# Nanobody mutations against a Halogranum DUF2267 protein

The target is a DUF2267 domain-containing protein from Halogranum.

Target sequence: MNYDEFVRTVQAQSDLQTESAVAAAAESILSVLGERLSHGQAEDLAAGLPDNLAAAVTQSDGNADEFDADEFIERVRRREEEHAELDGNDAATHVRSVLVGLTESTDDDRWDDTLAQLPEDFQRLYEA

Starting nanobody, numbered sequentially along the chain: EVQLVESGGGLVQAGGSLRLSCVASGIDISYYIHAWYRQPPGNERDWVATILKRKTLYADSVKGRFTVSRDNAKNTLYLQMNSLEPEDTATYYCWDFTYSIWGQGTLVTVSS

A model of the two together, with the target as the first chain:
């Protein structure tokens, strides 16, 4: 993954102005994604990510929770409220920006395979 | 300026086929990821298909009937729609992930 390209893509798509704000948003979003994925799916995705994002997506030790795109955004909002650099009211924009960044900045099939395994409702996150 | 322009919509009988086009300007579609969405009359916009770098994803309702392709020389994305059903009646939109822009839409009406 080209991490600098990822940061630039997220900044261009959102109001996140610093690399640390982008990292905090991306970590929150990948942590929630890890709650939705099985352990095996999360480990497969993590192998193609930088260390901080890999740690975030594998953070959950539980079974894959079943929830939709609206609950995904709500879980991200709650996590962002715990970070001084983030505004949870912008969670939907942050989700879209990070997902676009993952889609454009990963150079293997891991993200594409992960997206293909999510419910199709999750495609709405790209246009939010 | 980046623009997407859909065309090829029209009236078709159930069981028929139609090919939609999305012509891009200001971007090179070979480097970017795109999707098709549709909005049935009086309803929310629904996801149809996404072209990723190495894979194409389809909504379950269109799998096996719809195929996305691109012609890089014409900077055009296609949606081939076969075995059309009245439930496929909608305005069809092209979406670009990078610039977060929609086309104007093209209306498809499937009569029974």
């Amino acid at each position: 993954m080209n991490y600098d390209e990822f940061v630039r893509t997220v900044q261009a798509q959102s109001d996140l102005q610093t690399e640390s704000a982008v990292a905090a948003a991306a970590e929150s979003i990948l942590s929630v994604l890890g709650e939705r994925l099985s352990h095996g799916q999360a480990e497969d995705l993590a192998a193609g990510l930088p260390d901080n994002l890999a740690a975030a997506v594998t953070q959950s030790d539980g079974n894959a929770d079943e929830f939709d795109a609206d609950e995904f955004i709500e879980r991200v909002r709650r996590r962002e409220e715990e970070h001084a650099e983030l505004d949870g009211n912008d969670a939907a924009t942050h989700v879209r920006s990070v997902l676009v960044g993952l889609t454009e900045s990963t150079d293997d099939d891991r993200w594409d395979d992960t997206l293909a395994q999510l419910p199709e409702d999750f495609q709405r996150l790209y246009e939010a | 300026e980046v623009q997407l322009v859909e065309s090829g919509g029209g009236l078709v009988q159930a069981g028929g086929s139609l090919r939609l086009s999305c012509v891009a300007s200001g971007i090179d579609i070979s480097y970017y990821i795109h999707a098709w969405y549709r909005q049935p009359p009086g309803n929310e916009r629904d996801w149809v298909a996404t072209i990723l770098k190495r894979k194409t994803l389809y909504a379950d309702s269109v799998k096996g009937r719809f195929t996305v392709s691109r012609d890089n020389a014409k900077n055009t994305l296609y949606l081939q729609m076969n075995s059309l059903e009245p439930e496929d009646t909608a305005t069809y939109y092209c979406w670009d992930f990078t610039y977060s822009i929609w086309g104007q839409g093209t209306l498809v009406t499937v009569s029974s």

All structures and effects on binding described here are computed predictions, not measurements.

## Leu52→Met

Leu52→Met, in the binder's CDR2, is predicted to be very harmful. Leu52 rests against target Asp112 and Leu115, whereas the mutant has no reliably modelled binding position. Methionine is also hydrophobic, so the site may depend on leucine's compact, branched shape. The starting design remains the reference, the best design so far.

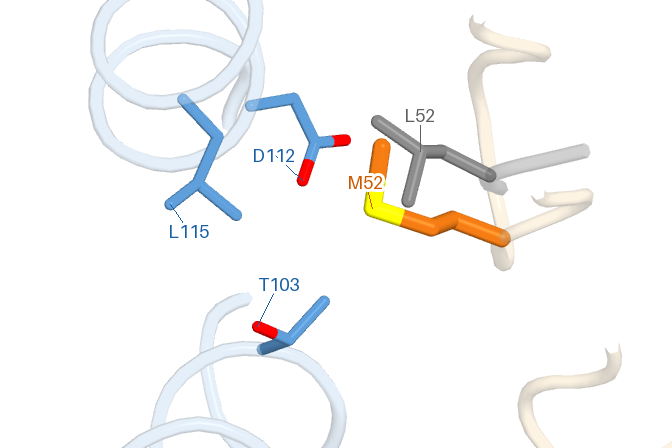
Leu52→Met, with the old side chain in gray, the new one in orange, and target Thr103, Asp112 and Leu115 in blue. These views use one predicted model apiece and draw its polar contacts as dashes; the description keeps to bonds found in a majority of the models.

## Lys53→Arg

Lys53→Arg in CDR2 leaves computed binding about the same. Both residues lie against target Glu104 and hydrogen-bond to the backbone of Glu104 and Thr106. Either long, positive side chain appears able to serve the carbonyls at this helix end. The reference keeps lysine.

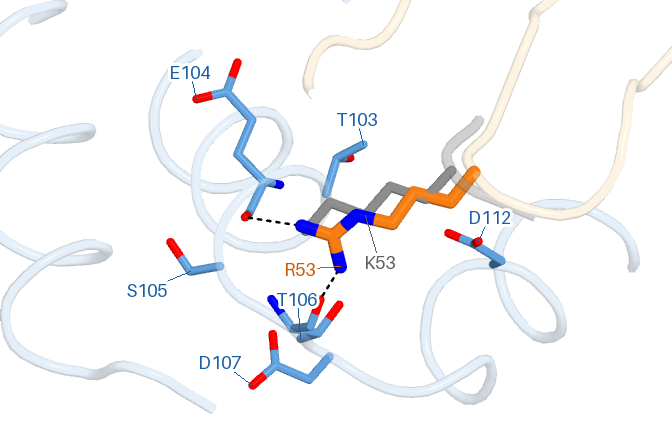
Lys53→Arg beside target Thr103 through Asp107 and Asp112.

## Arg54→His, Leu57→Ser and Phe97→Met

Combining Arg54→His and Leu57→Ser in CDR2 with Phe97→Met in CDR3 makes predicted binding much weaker. In the reference, Arg54 forms a salt bridge with target Asp109, Leu57 covers target Leu115 and Ala116, and Phe97 meets target Tyr126. The mutant cannot be placed with confidence. Lost hydrophobic packing is a plausible cause, but the three effects cannot be separated, and the set is dropped.

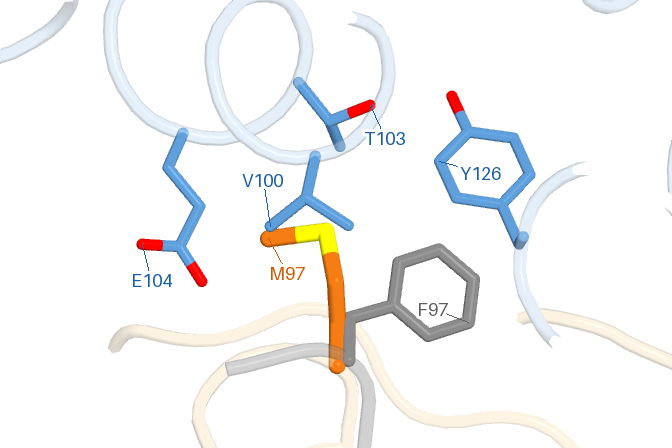
Phe97→Met laid onto the reference pose, with target Val100, Thr103, Glu104 and Tyr126.

## Thr98→Tyr

Thr98→Tyr in CDR3 is predicted to be harmless but brings no gain, and it is not kept. Tyrosine gives up threonine's hydrogen bond and packing with target Glu104 and leans on target Thr9 instead. The backbone hydrogen bond to target Gln13 survives, and the exchanged contacts may roughly cancel.

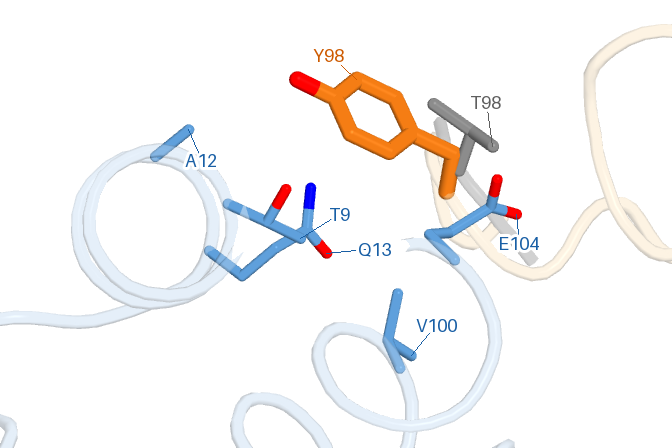
Thr98→Tyr with target Thr9, Ala12, Gln13, Val100 and Glu104.

## Arg54→His, Thr98→Lys and Ser100→Asn

The mutant carrying Arg54→His in CDR2 and Thr98→Lys and Ser100→Asn in CDR3 outperforms the reference in silico. His54 trades the salt bridge with target Asp109 for packing along Asp108, Asp109 and Asp112. It keeps a hydrogen bond to the Asp107 backbone, adds one to that of Asp108, and bonds to Asp112 through its own backbone.

Lys98 retains the backbone bond to target Gln13 without threonine's Glu104 contacts, and Asn100 rests on target Arg96 where serine hydrogen-bonds to Gln13 and Arg96. Elsewhere, binder Tyr37 shifts its hydrogen bond from target Gln123 to Glu127, and binder Trp95 gains contact with target Tyr126. Histidine's broader fit to the acidic loop may contribute, though no mutation is isolated. All three enter the new reference.

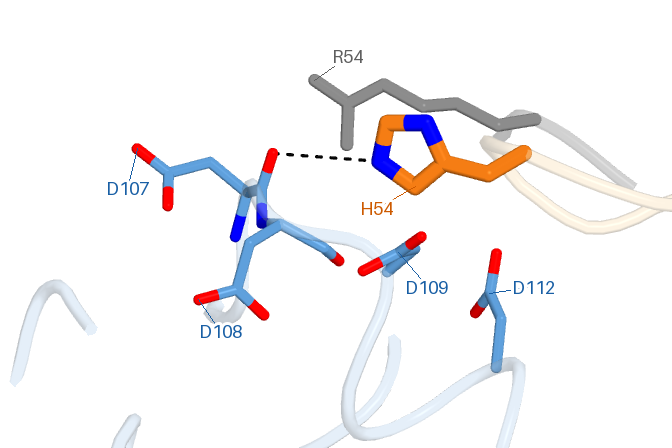
Arg54→His among target Asp107, Asp108, Asp109 and Asp112.

## Phe97→Ile

With Phe97→Ile in CDR3, computed binding goes up sharply. Phenylalanine touches target Val100, Thr103 and Tyr126, while isoleucine keeps only Tyr126 of these. The backbone hydrogen bond to target Arg96 persists, and neighboring binder Lys98 gains its own. The smaller, branched side chain may let the loop backbone settle better against the helix, which could matter more than the extent of packing. This mutant becomes the reference.

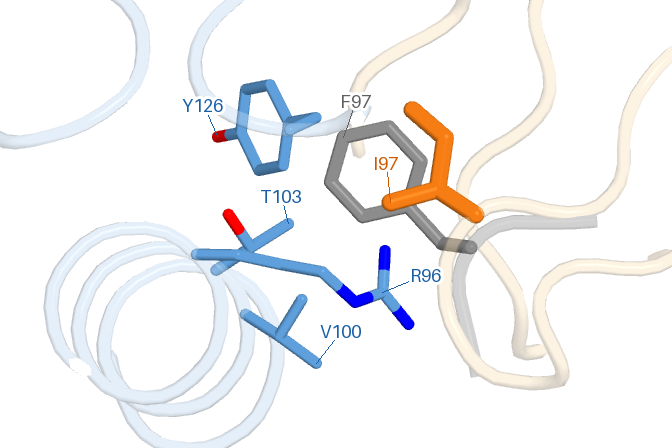
Phe97→Ile with target Arg96, Val100, Thr103 and Tyr126.

## Ile33→Thr, Thr50→Ile and Leu57→Asp

Ile33→Thr in CDR1, together with Thr50→Ile and Leu57→Asp in CDR2, is expected to hurt badly and is discarded. No dependable complex emerges, so any explanation rests on the old contacts. Threonine offers target Thr103 less nonpolar surface than Ile33, isoleucine cannot reproduce the hydrogen bond from Thr50 to target Gln123, and aspartate would bring a charge to target Leu115 and Ala116.

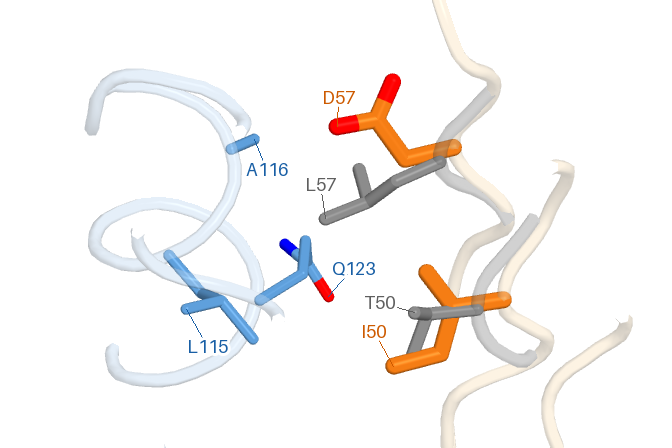
Leu57→Asp and Thr50→Ile laid onto the reference pose, with target Leu115, Ala116 and Gln123.

## Leu57→Tyr

Leu57→Tyr alone underperforms by a wide margin in silico. Leucine sits on target Leu115 and Ala116, and with tyrosine the nanobody finds no convincing placement. This small nonpolar patch may not accommodate a large ring with a polar tip. Leu57 stays.

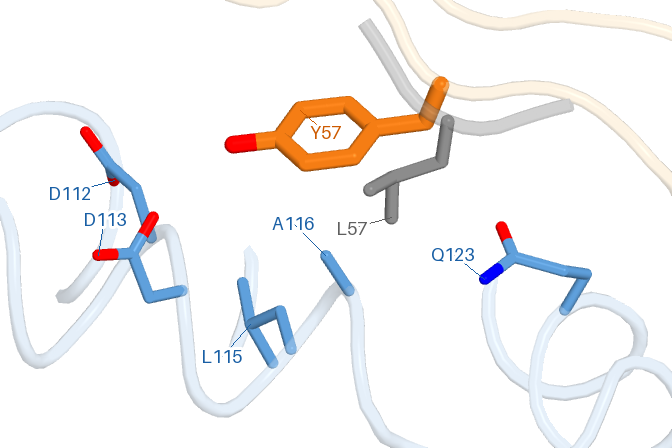
Leu57→Tyr near target Asp112, Asp113, Leu115, Ala116 and Gln123.

## Tyr31→Lys, Ile33→Leu and Lys53→Arg

Predicted binding is essentially unchanged by Tyr31→Lys and Ile33→Leu in CDR1 plus Lys53→Arg in CDR2. Tyr31 only grazes target Glu104, and lysine there makes no lasting contact. Leu33 extends the packing from target Thr103 to Glu104 and Tyr126. Arg53 loses the bond to the target's Thr103 backbone and the packing on Glu104, but its own backbone bonds to Asp112. Gains and losses may balance, and the reference stands.

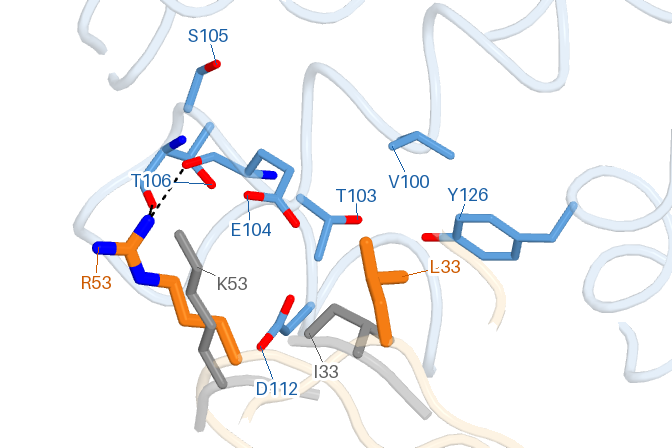
Lys53→Arg and Ile33→Leu with target residues including Thr103, Glu104, Thr106, Asp112 and Tyr126.

## Leu52→Phe

Computed binding goes down steeply with Leu52→Phe, which is not adopted. Leucine's contact with target Asp112 and Leu115 gives way to an uncertain binding arrangement. Since both a flexible chain and an aromatic ring fare poorly here, shape appears to matter beyond hydrophobicity.

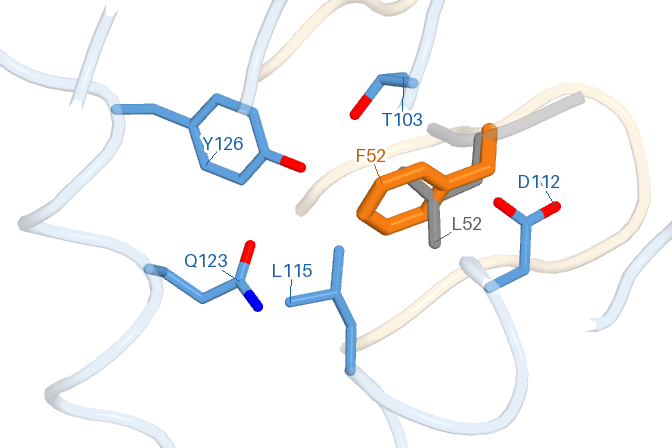
Leu52→Phe with target Thr103, Asp112, Leu115, Gln123 and Tyr126.

## Tyr32→Arg, Ala59→Val and Asn100→Ser

Tyr32→Arg, Ala59→Val and Asn100→Ser, in CDR1, CDR2 and CDR3 respectively, are jointly predicted to be very harmful. Marginal contacts become firmer: Arg32 forms a salt bridge with target Glu104, and Val59 presses on target Glu120. However, Ser100 scarcely reaches target Arg96, and binder Lys98 loses the salt bridge it makes with Glu104 in the current reference. Arg32 may compete for that carboxylate, although the mutations are not tested separately. None is kept.

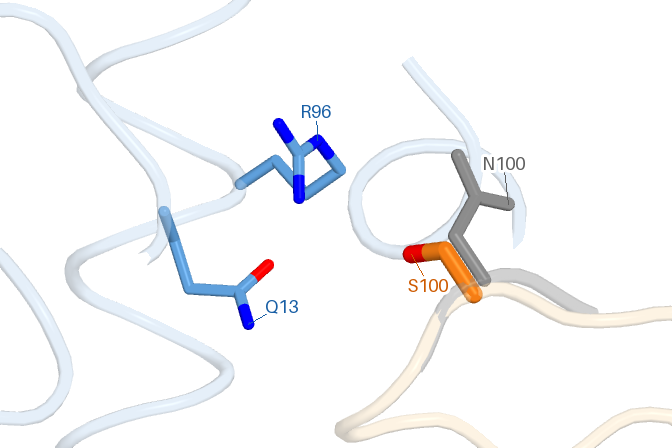
Asn100→Ser beside target Gln13 and Arg96.

## Lys53→Arg, His54→Arg and Lys98→Thr

Predicted binding is far weaker when Lys53→Arg accompanies the reversions His54→Arg and Lys98→Thr. Arg54 regains the salt bridge with target Asp109 but loses histidine's contacts with Asp112 and its packing on Asp108. Thr98 replaces the salt bridge to target Glu104 with a hydrogen bond, and both it and binder Asn100 lose contact with target Arg96. Arg53 no longer bonds to the target's Thr103 backbone.

Because Lys53→Arg is neutral in the starting design, the reversions are the likelier cause. The reference is unchanged.

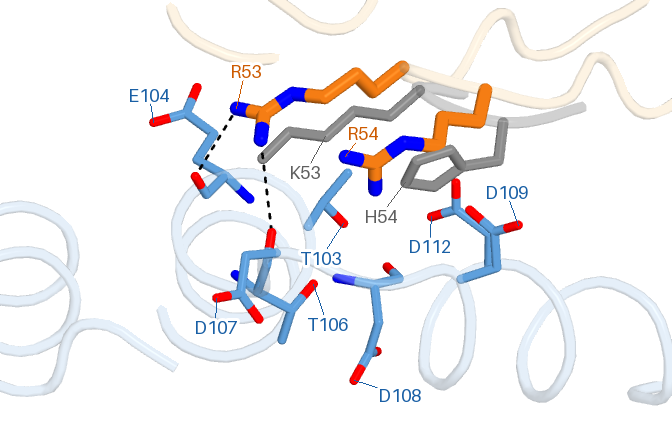
His54→Arg and Lys53→Arg with target Thr103, Glu104, Thr106 through Asp109, and Asp112.

## Ile33→Asn

Ile33→Asn in CDR1 is expected to hurt. Asparagine still touches target Thr103 and adds a hydrogen bond to Glu104, while binder Lys55 and Ile97 gain some packing. Yet binder Lys53 loses its bond to the Thr103 backbone and its packing on Glu104, and binder Trp95 parts from target Glu127. The new bond may not repay these losses and the cost of taking an amide out of water. Ile33 is retained.

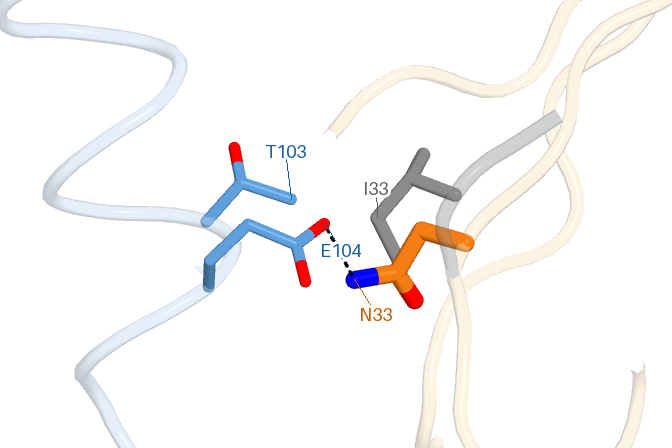
Ile33→Asn next to target Thr103 and Glu104.

## Tyr32→Asp

Tyr32→Asp in CDR1 performs on a par with the reference in silico and is not carried forward. Tyrosine only brushes target Glu104, and aspartate puts a like charge near it. The lack of a clear penalty suggests a peripheral position where water can screen the repulsion.

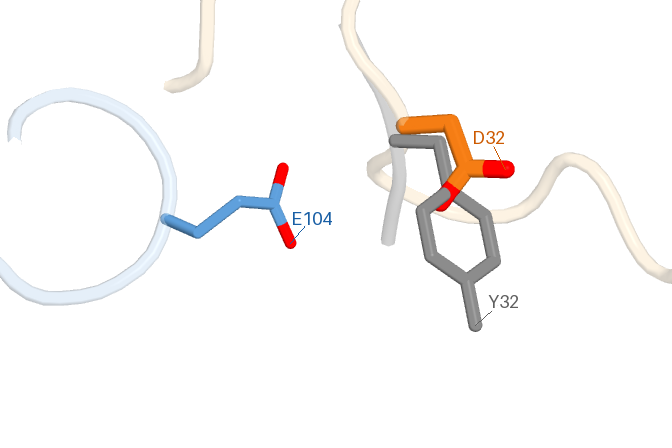
Tyr32→Asp with target Glu104.

## Lys53→Asp, Leu57→Gln and Trp95→Asp

The mutant with Lys53→Asp and Leu57→Gln in CDR2 and Trp95→Asp in CDR3 underperforms severely in silico and is set aside. Its position on the target is unresolved. Aspartate cannot donate the hydrogen bonds that Lys53 gives the target backbone, nor match the broad contact of Trp95 with target Tyr126 and Glu127. Glutamine makes position 57 polar. Added negative charge against an acidic surface probably compounds these changes, though their shares are unknown.

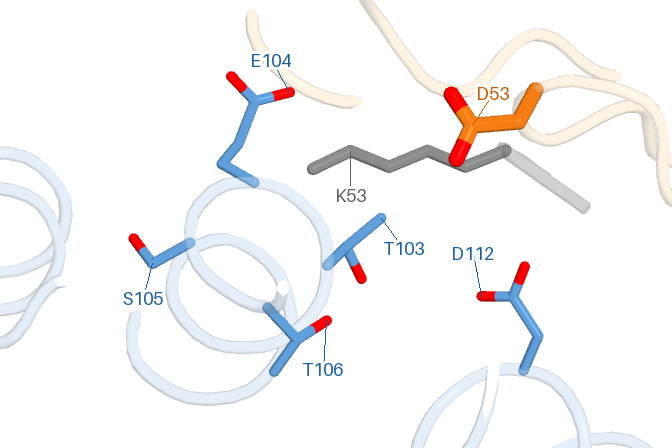
Lys53→Asp laid onto the reference pose, with target Thr103 through Thr106 and Asp112.

## Tyr31→Trp, Lys53→Arg and Leu57→Val

Tyr31→Trp, Lys53→Arg and Leu57→Val together send computed binding far down, so the reference holds. Trp31 has no stable target partner. Arg53 keeps its bond to the backbone of target Glu104 and gains one to Asp112, but loses those to Thr103 and Thr106. Val57 reaches target Ala116 but not Leu115, and binder Lys98 loses its backbone bond to target Arg96. Since positions 31 and 53 tolerate change in earlier mutants, the shorter side chain at 57 is a reasonable but unproven suspect.

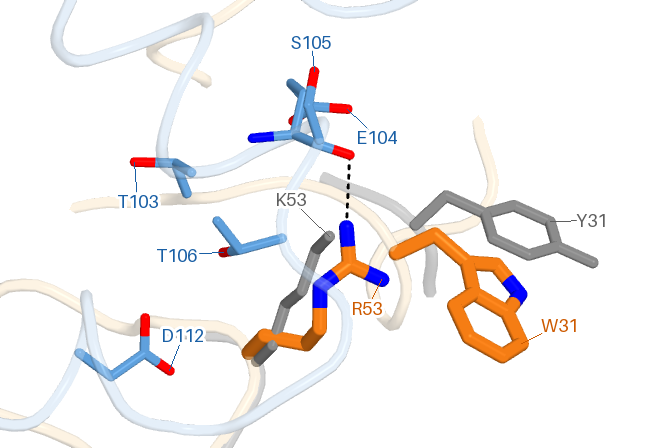
Lys53→Arg and Tyr31→Trp with target Thr103 through Thr106 and Asp112.

## Thr50→Gly

Thr50→Gly in CDR2 is predicted to be strongly harmful and is not kept. Removing the side chain eliminates the hydrogen bond to target Gln123. Binder Lys53, His54 and Leu57 also lose packing on target Glu104, Asp108 and Leu115, respectively, although binder Tyr32, Lys55 and Ile97 gain contacts. Glycine's flexibility may let the whole loop shift.

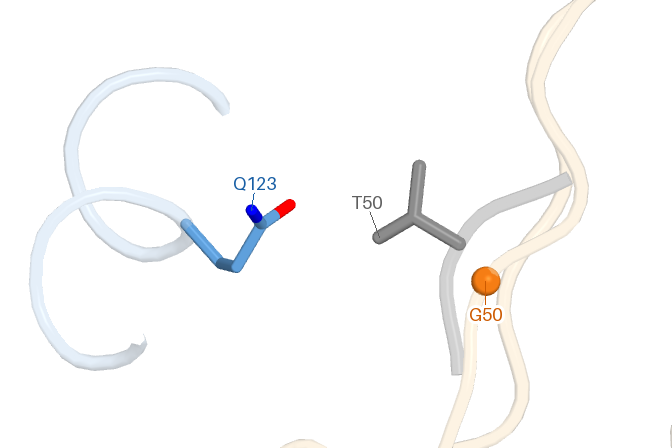
Thr50→Gly beside target Gln123.

## The design with Arg54→His, Phe97→Ile, Thr98→Lys and Ser100→Asn

The best design overall carries these four mutations. Its predicted binding is much stronger than that of the starting nanobody, and its interface is modelled with moderate confidence.

Final sequence: EVQLVESGGGLVQAGGSLRLSCVASGIDISYYIHAWYRQPPGNERDWVATILKHKTLYADSVKGRFTVSRDNAKNTLYLQMNSLEPEDTATYYCWDIKYNIWGQGTLVTVSS

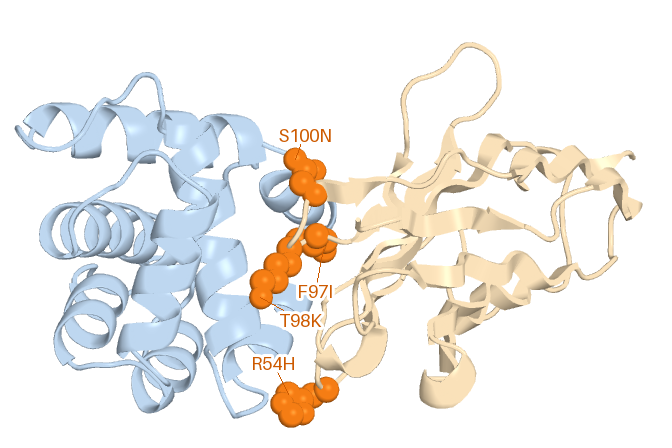
The whole final complex, with the target in pale blue, the binder in pale orange and the side chains that differ from the start as orange spheres.

## What the predictions favor

In CDR2, the predictions favor leucine at binder positions 52 and 57, around target Leu115, and threonine at 50 to hydrogen-bond with target Gln123. Position 53 suits a long, positive donor, lysine or arginine, for the target backbone near Glu104. In CDR3, isoleucine is preferred to phenylalanine at 97, against target Tyr126, the only gain traced to one mutation. His54, Lys98 and Asn100 are favored as a group, facing the target's aspartate-rich loop, Glu104 and Arg96, respectively. In CDR1, an aliphatic residue at 33 suits target Thr103.

Binder Tyr37, Trp47, Lys55 and Trp95 also support the modelled interface, but none is mutated alone. Positions 31 and 32 are peripheral and accept some changes.

The predictions argue against reshaping either leucine, removing the side chain at 50 or putting asparagine at 33. Less directly, they disfavor acidic residues in the core of this interface and a second positive side chain competing for target Glu104. An added hydrogen bond or salt bridge is not necessarily expected to help when existing contacts are lost along the way.